# Mutations in a minibinder against Ciliophora profilin

Target, profilin from Ciliophora: MVEGLARLGDELTKMNEWAKAVIFDHEGRVIASKGFNVDTKELTPYIHCLESRDVTIGSGFVLNKQHFDVHRFHPPLVYGRRGGPDEGEGIAICQALRDGSPVFGLITYELPILSARAVPQLIDFCRKHIGTVEIPAPN

Starting minibinder: NNMTKEEMAEYFKKIDKKTYKNIKEILKELKEAGVSKEDLKRIRSALYDGFEDMQYAMIVFVIHMPD

All structures and outcomes described here were predicted by a structural model, and none was verified by experiment.

## K to R at position 24

In the starting design, which served as the first reference, K24 of helix 1 rested against target D86. The arginine mutant came out behind in the prediction. It could not be placed reliably on the target, so no contacts were available to explain the cost of this conservative mutation.

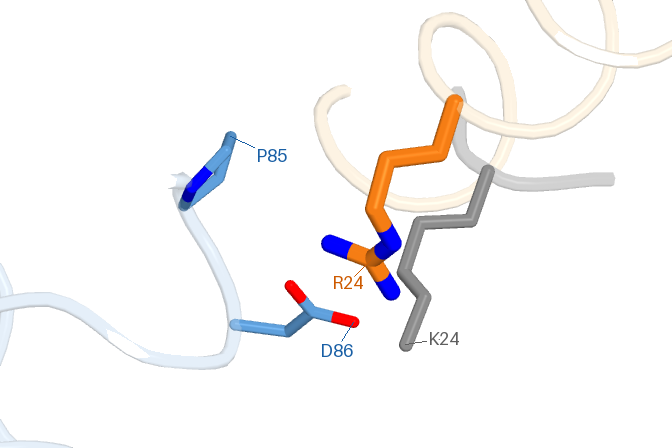
K to R at position 24 near target P85 and D86, with the old side chain gray, the new one orange and target residues blue. Only one of the repeated predictions is pictured each time, with dashes for its possible hydrogen bonds; the text counts only contacts that most of the models share.

## E to Y at position 10 and E to L at position 52

E10 in helix 1 formed a salt bridge with target R117, while E52 in helix 2 hydrogen-bonded to target H71 and touched R72. The double mutant scored below the reference and had no dependable placement. Removing acids from beside both arginines probably weakened the charge complementarity.

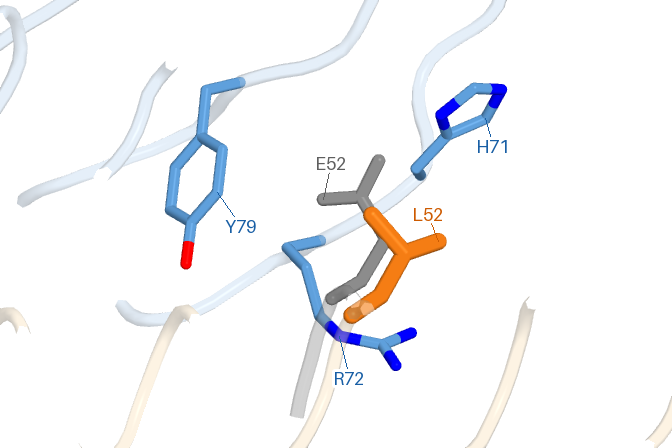
E to L at position 52, with target H71, R72 and Y79.

## A to I at position 9 and K to E at position 13

In helix 1, A9 only grazed target R117, and K13 lay against it despite their shared positive charge. The modelled interface improved greatly, and this mutant became the reference. I9 packed against R117, and E13 formed a salt bridge with it as E10 lost its own. Added nonpolar surface and the switch from repulsion to attraction could both have helped, but their effects were not separated.

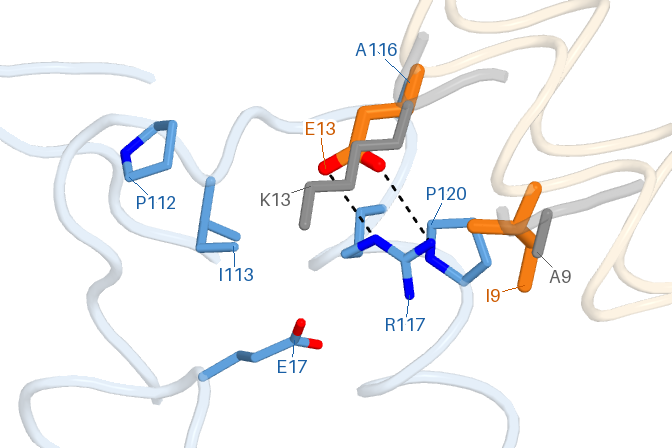
K to E at position 13 and A to I at position 9, with target residues including A116, R117 and P120.

## F to Y at position 12 and I to L at position 59

F12 in helix 1 brushed target A116, and I59 in helix 2 sat on target V119 and P120. This mutant was predicted to bind worse. Y12 remained peripheral, while L59 added contacts with target Y79 and I123. Elsewhere, binder D49 lost its salt bridge to target R72, suggesting that helix 2 was seated less favorably.

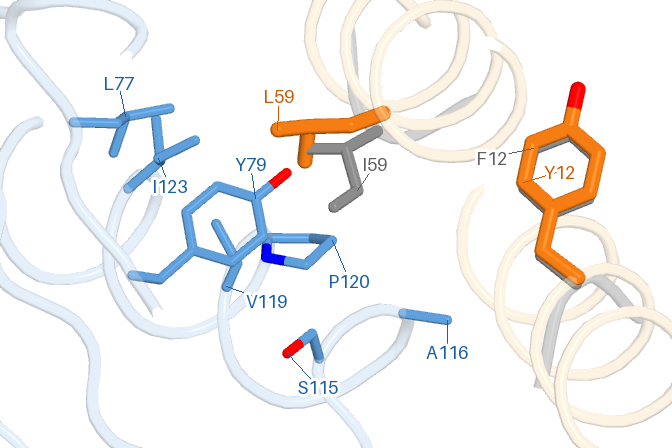
I to L at position 59 and F to Y at position 12, with target residues including Y79, A116, V119 and P120.

## E to D at position 13

E13 lay against target R117 and paired with its charge. Shortening it to aspartate put the mutant ahead in the prediction, and the mutation was carried forward. D13 still touched R117, though without the salt bridge, while binder K24 and I59 regained contact with target D86 and A116, respectively. The shorter acid may have let the helices settle more comfortably.

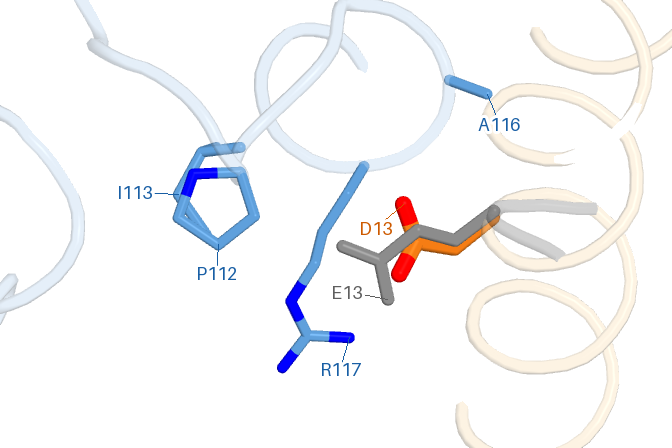
E to D at position 13, with target P112, I113, A116 and R117.

## K to G at position 5 and I to L at position 63

K5, early in helix 1, formed a salt bridge with target D124. I63, late in helix 2, touched target P120, I123 and I135, and its backbone hydrogen-bonded to R127. The mutant scored far below the reference, and its position on the target was uncertain. Glycine cannot supply the salt bridge and tends to destabilize helices, although the leucine may also have contributed.

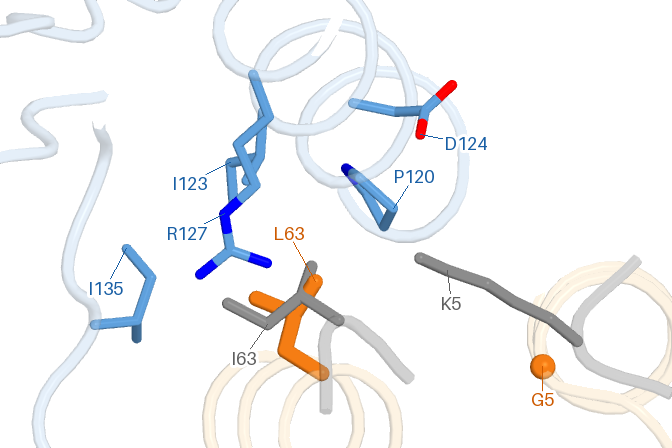
I to L at position 63 and K to G at position 5, with target P120, I123, D124, R127 and I135.

## E to D at position 10 and I to A at position 63

E10 now scarcely reached target R117, whereas I63 lay across target P120, I123 and I135. The mutant was predicted to bind better and replaced the reference. D10 and D13 both formed salt bridges with R117, although binder K17 also came close to that arginine. A63 retained the I135 contact and the backbone hydrogen bond to target R127. Better charge pairing plausibly outweighed the lost packing, though neither mutation was tested alone.

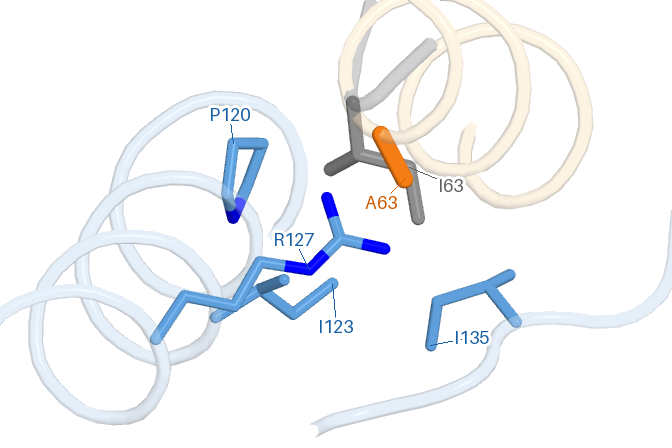
I to A at position 63, with target P120, I123, R127 and I135.

## D to K at position 16 and Y to F at position 56

D16 in helix 1 touched target L114 and A116 and hydrogen-bonded to the A116 backbone; Y56 in helix 2 leaned on target H74. The modelled interface deteriorated sharply. K16 bonded to target S115 instead, F56 touched H74 and Y79, and binder D13 lost its salt bridge. An added positive charge near target R117 was a likely liability, but a cost from the missing hydroxyl could not be excluded.

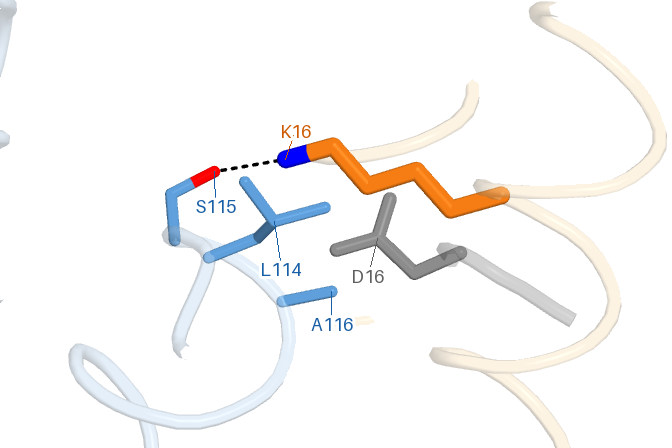
D to K at position 16, with target L114, S115 and A116.

## Y to R at position 20 and Y to N at position 56

Y20 in helix 1 lay among target loop residues P85, L111 and L114 and hydrogen-bonded to the P85 backbone, while Y56 contacted target H74. The pair came out behind in the prediction. R20 kept the hydrogen bond but packed only against L114, and N56 bonded to target H74 and Y79. The new polar contacts apparently did not compensate for the lost aromatic surface.

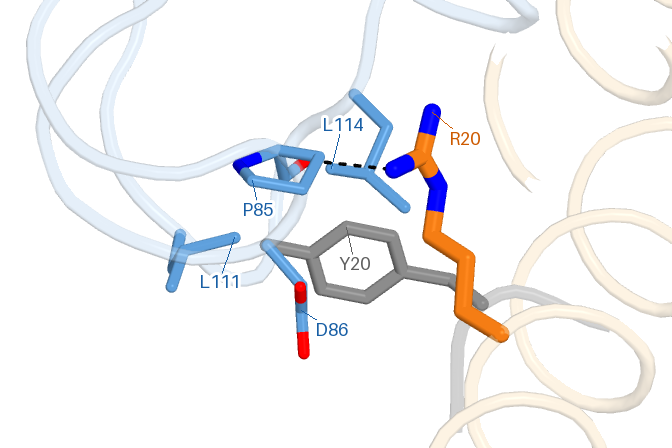
Y to R at position 20, with target P85, D86, L111 and L114.

## K to Y at position 24 and I to L at position 59

In this reference, K24 formed a salt bridge with target D86, and I59 touched target Y79, V119 and P120. Predicted binding was much worse after the mutations. L59 kept the same partners, but Y24 found no stable contact. Losing the charge pair was a likely cause, although leucine at position 59 had also featured in an earlier setback.

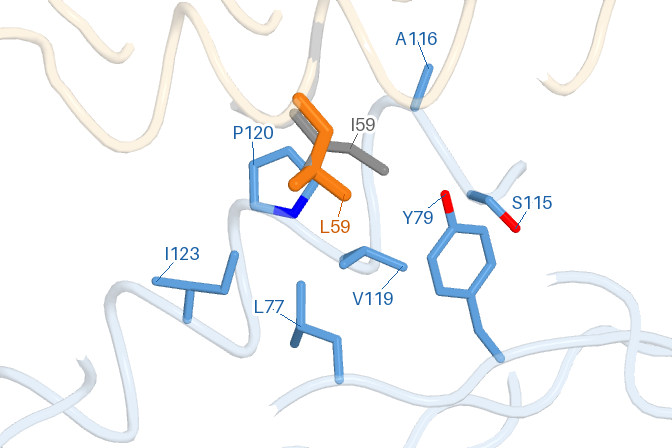
I to L at position 59, with target residues including Y79, V119 and P120.

## K to H at position 17 and E to D at position 52

K17 in helix 1 touched target P112 and sat near R117, while E52 hydrogen-bonded to target H71 and formed a salt bridge with R72. The mutant scored below the reference. H17 bonded to the P112 backbone and touched target L114, but D52 merely rested against R72. Aspartate was probably too short to reproduce the glutamate's polar contacts.

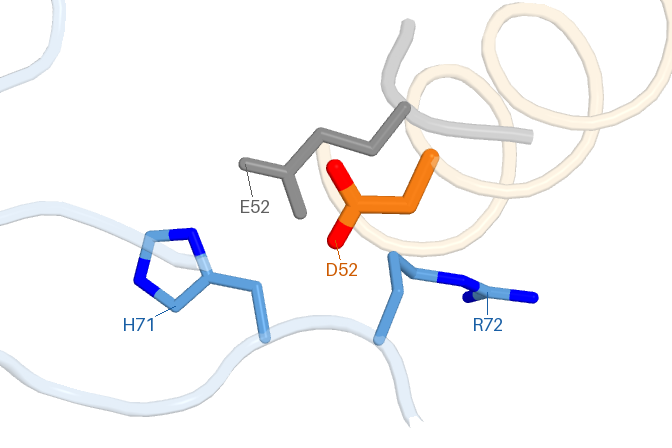
E to D at position 52, with target H71 and R72.

## E to G at position 52 and Y to H at position 56

Both residues faced the target's strands, with E52 engaging H71 and R72 and Y56 touching H74. With these mutations, the modelled interface deteriorated. H56 kept the H74 contact and bonded to target Y79, but G52 hardly reached R72, and binder D49 lost its salt bridge there. This again suggested a need for glutamate at position 52.

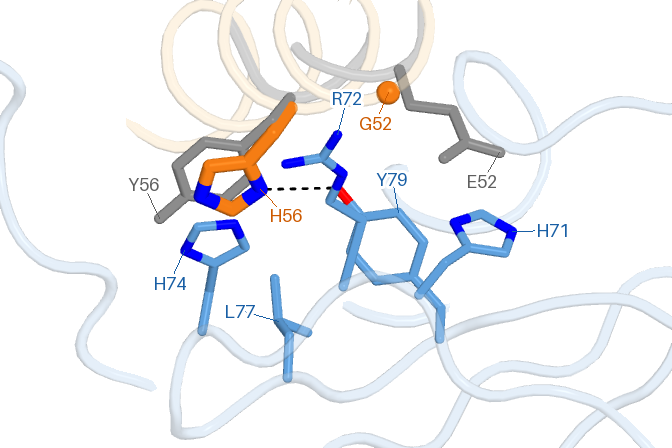
Y to H at position 56 and E to G at position 52, with target H71, R72, H74, L77 and Y79.

## D to Q at position 53

D53 in helix 2 formed a salt bridge with target R72. The glutamine mutant was predicted to bind worse. Q53 made only glancing contact with R72, and the backbone of binder D49 lost its hydrogen bond to that residue. As a single mutation, this gave more direct support for the value of the aspartate.

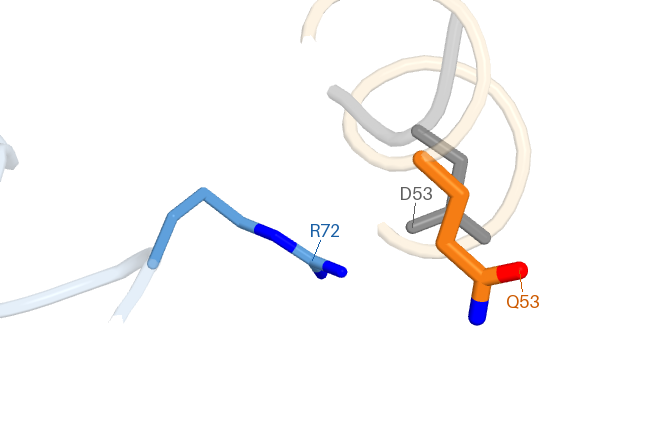
D to Q at position 53, with target R72.

## F to L at position 51 and V to D at position 62

In helix 2, F51 skimmed target L114 and V62 rested on target P120. The mutant fell behind the reference in the prediction. L51 had no persistent target contact, and D62 lay close to target D124. Trading a nonpolar contact for repulsion between acids probably accounted for some of the loss.

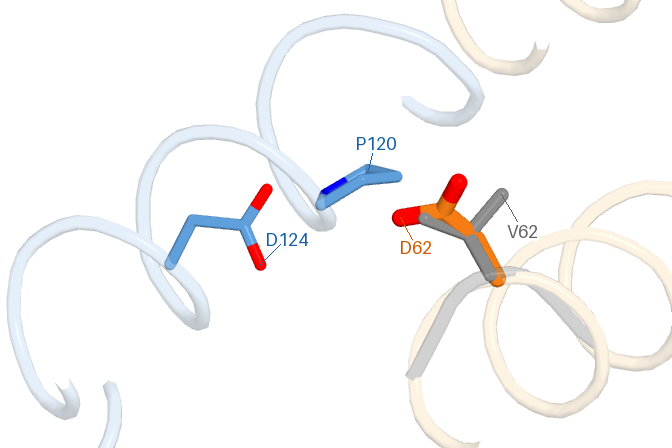
V to D at position 62, with target P120 and D124.

## K to W at position 17 and H to I at position 64

K17 contacted target P112, while H64, late in helix 2, touched target I135 and A137 and hydrogen-bonded to the I135 backbone. This combination scored far below the reference. W17 spread over target L111, P112 and L114, while binder Y20 lost its hold on both leucines, and I64 only grazed I135. Competition with Y20, loss of the histidine's anchorage, or both could have been responsible.

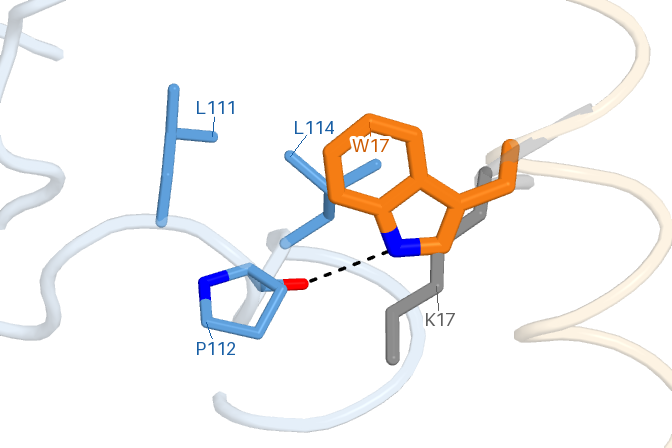
K to W at position 17, with target L111, P112 and L114.

## K to R at position 24 and D to E at position 53

K24 and D53 formed salt bridges with target D86 and R72, respectively. Although both charges were preserved, the modelled interface deteriorated. R24 maintained its bridge, but E53 made little contact with R72, and binder E52 lost its bridge there too. The longer acid seemed to fit poorly, though arginine at position 24 had also been unfavorable alone in the starting design.

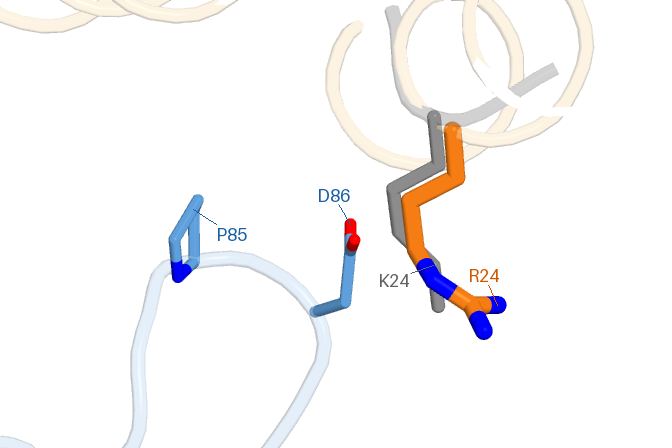
K to R at position 24, with target P85 and D86.

## Y to W at position 20

Y20 touched target P85, L111 and L114 and bonded to the P85 backbone. The tryptophan mutant scored about level with the reference and was not carried forward. W20 preserved the hydrogen bond and the leucine contacts while shifting its packing from P85 to target D86. Either aromatic hydrogen-bond donor appeared to suit this site.

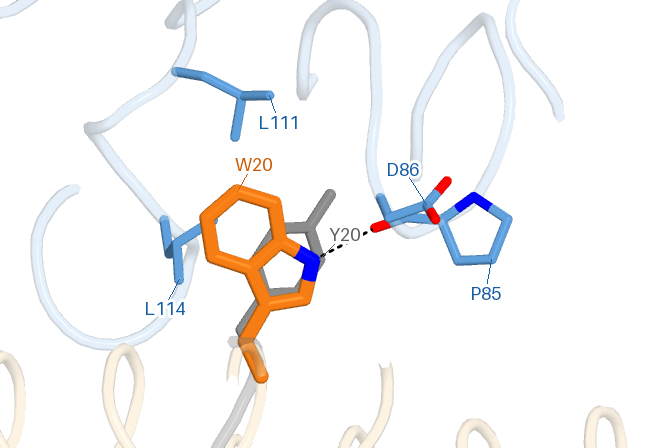
Y to W at position 20, with target P85, D86, L111 and L114.

## D to Y at position 13 and D to V at position 16

D13 paired with target R117, while D16 touched target L114 and A116 and bonded to the A116 backbone. Predicted binding was essentially unchanged, and the reference was retained. Y13 lay against target P112, I113 and R117 and bonded to the P112 backbone; V16 still touched L114 and A116. The new contacts may have offset the loss of the acids.

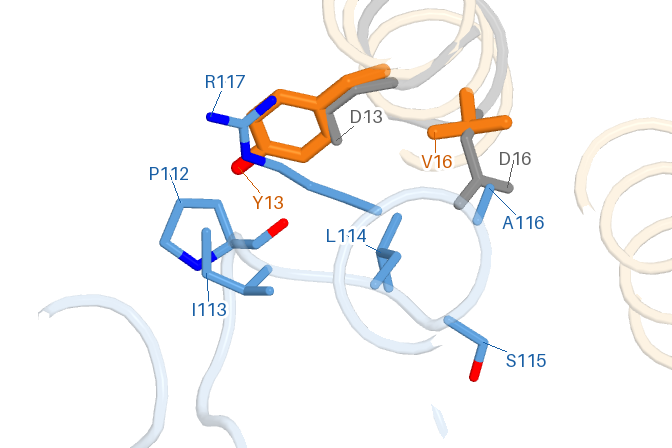
D to Y at position 13 and D to V at position 16, with target P112 through R117.

## D to Q at position 10 and F to M at position 12

D10 formed a salt bridge with target R117, and F12 lightly touched target A116. The mutant came out far behind in the prediction. Q10 and M12 made only marginal contacts, and binder D13 also lost its bridge to R117. Disrupted charge pairing was the likeliest explanation, although methionine might also have altered the binder's internal packing.

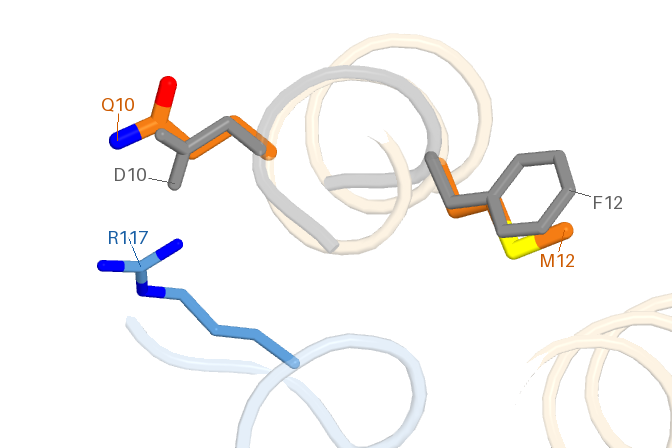
D to Q at position 10 and F to M at position 12, with target R117.

## Final design and predicted preferences of the target

The best design was the reference established by E to D at position 10 and I to A at position 63. It also carried A to I at position 9 and, by way of glutamate, K to D at position 13. It scored far above the starting design, and its interface was modelled with confidence.

Final sequence: NNMTKEEMIDYFDKIDKKTYKNIKEILKELKEAGVSKEDLKRIRSALYDGFEDMQYAMIVFVAHMPD

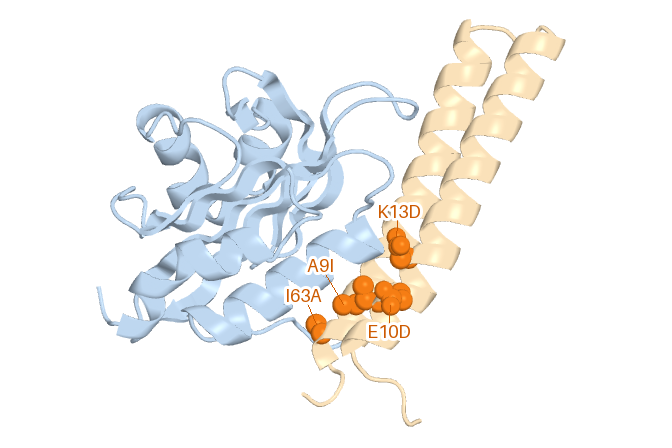
The final complex, with the target pale blue, the binder pale orange and side chains that differ from the start as orange spheres.

The predictions favored acidic side chains around target R117 and R72. R117 was best served by aspartates at binder positions 10 and 13 alongside I9, although tyrosine at 13 with valine at 16 did about as well. R72 was held by binder D49, E52 and D53, and side-chain length appeared to matter at 52 and 53.

Around these charged sites, the favored binder had tyrosine or tryptophan at position 20 against the target's loops, Y56 on target H74, and nonpolar I59 and V62 over target P120. Lysines at 5 and 24 paired with target D124 and D86, H64 held the backbone of target I135, and alanine sufficed at 63.

The predictions argued against lysine at 13 or 16, an acid at 62, neutral replacements at 10, 52 or 53, and substitution of K24. Most of these came from paired mutations, so individual assignments remain tentative. Extra contacts, such as those of L59 or W17, brought no predicted benefit when established ones were lost elsewhere.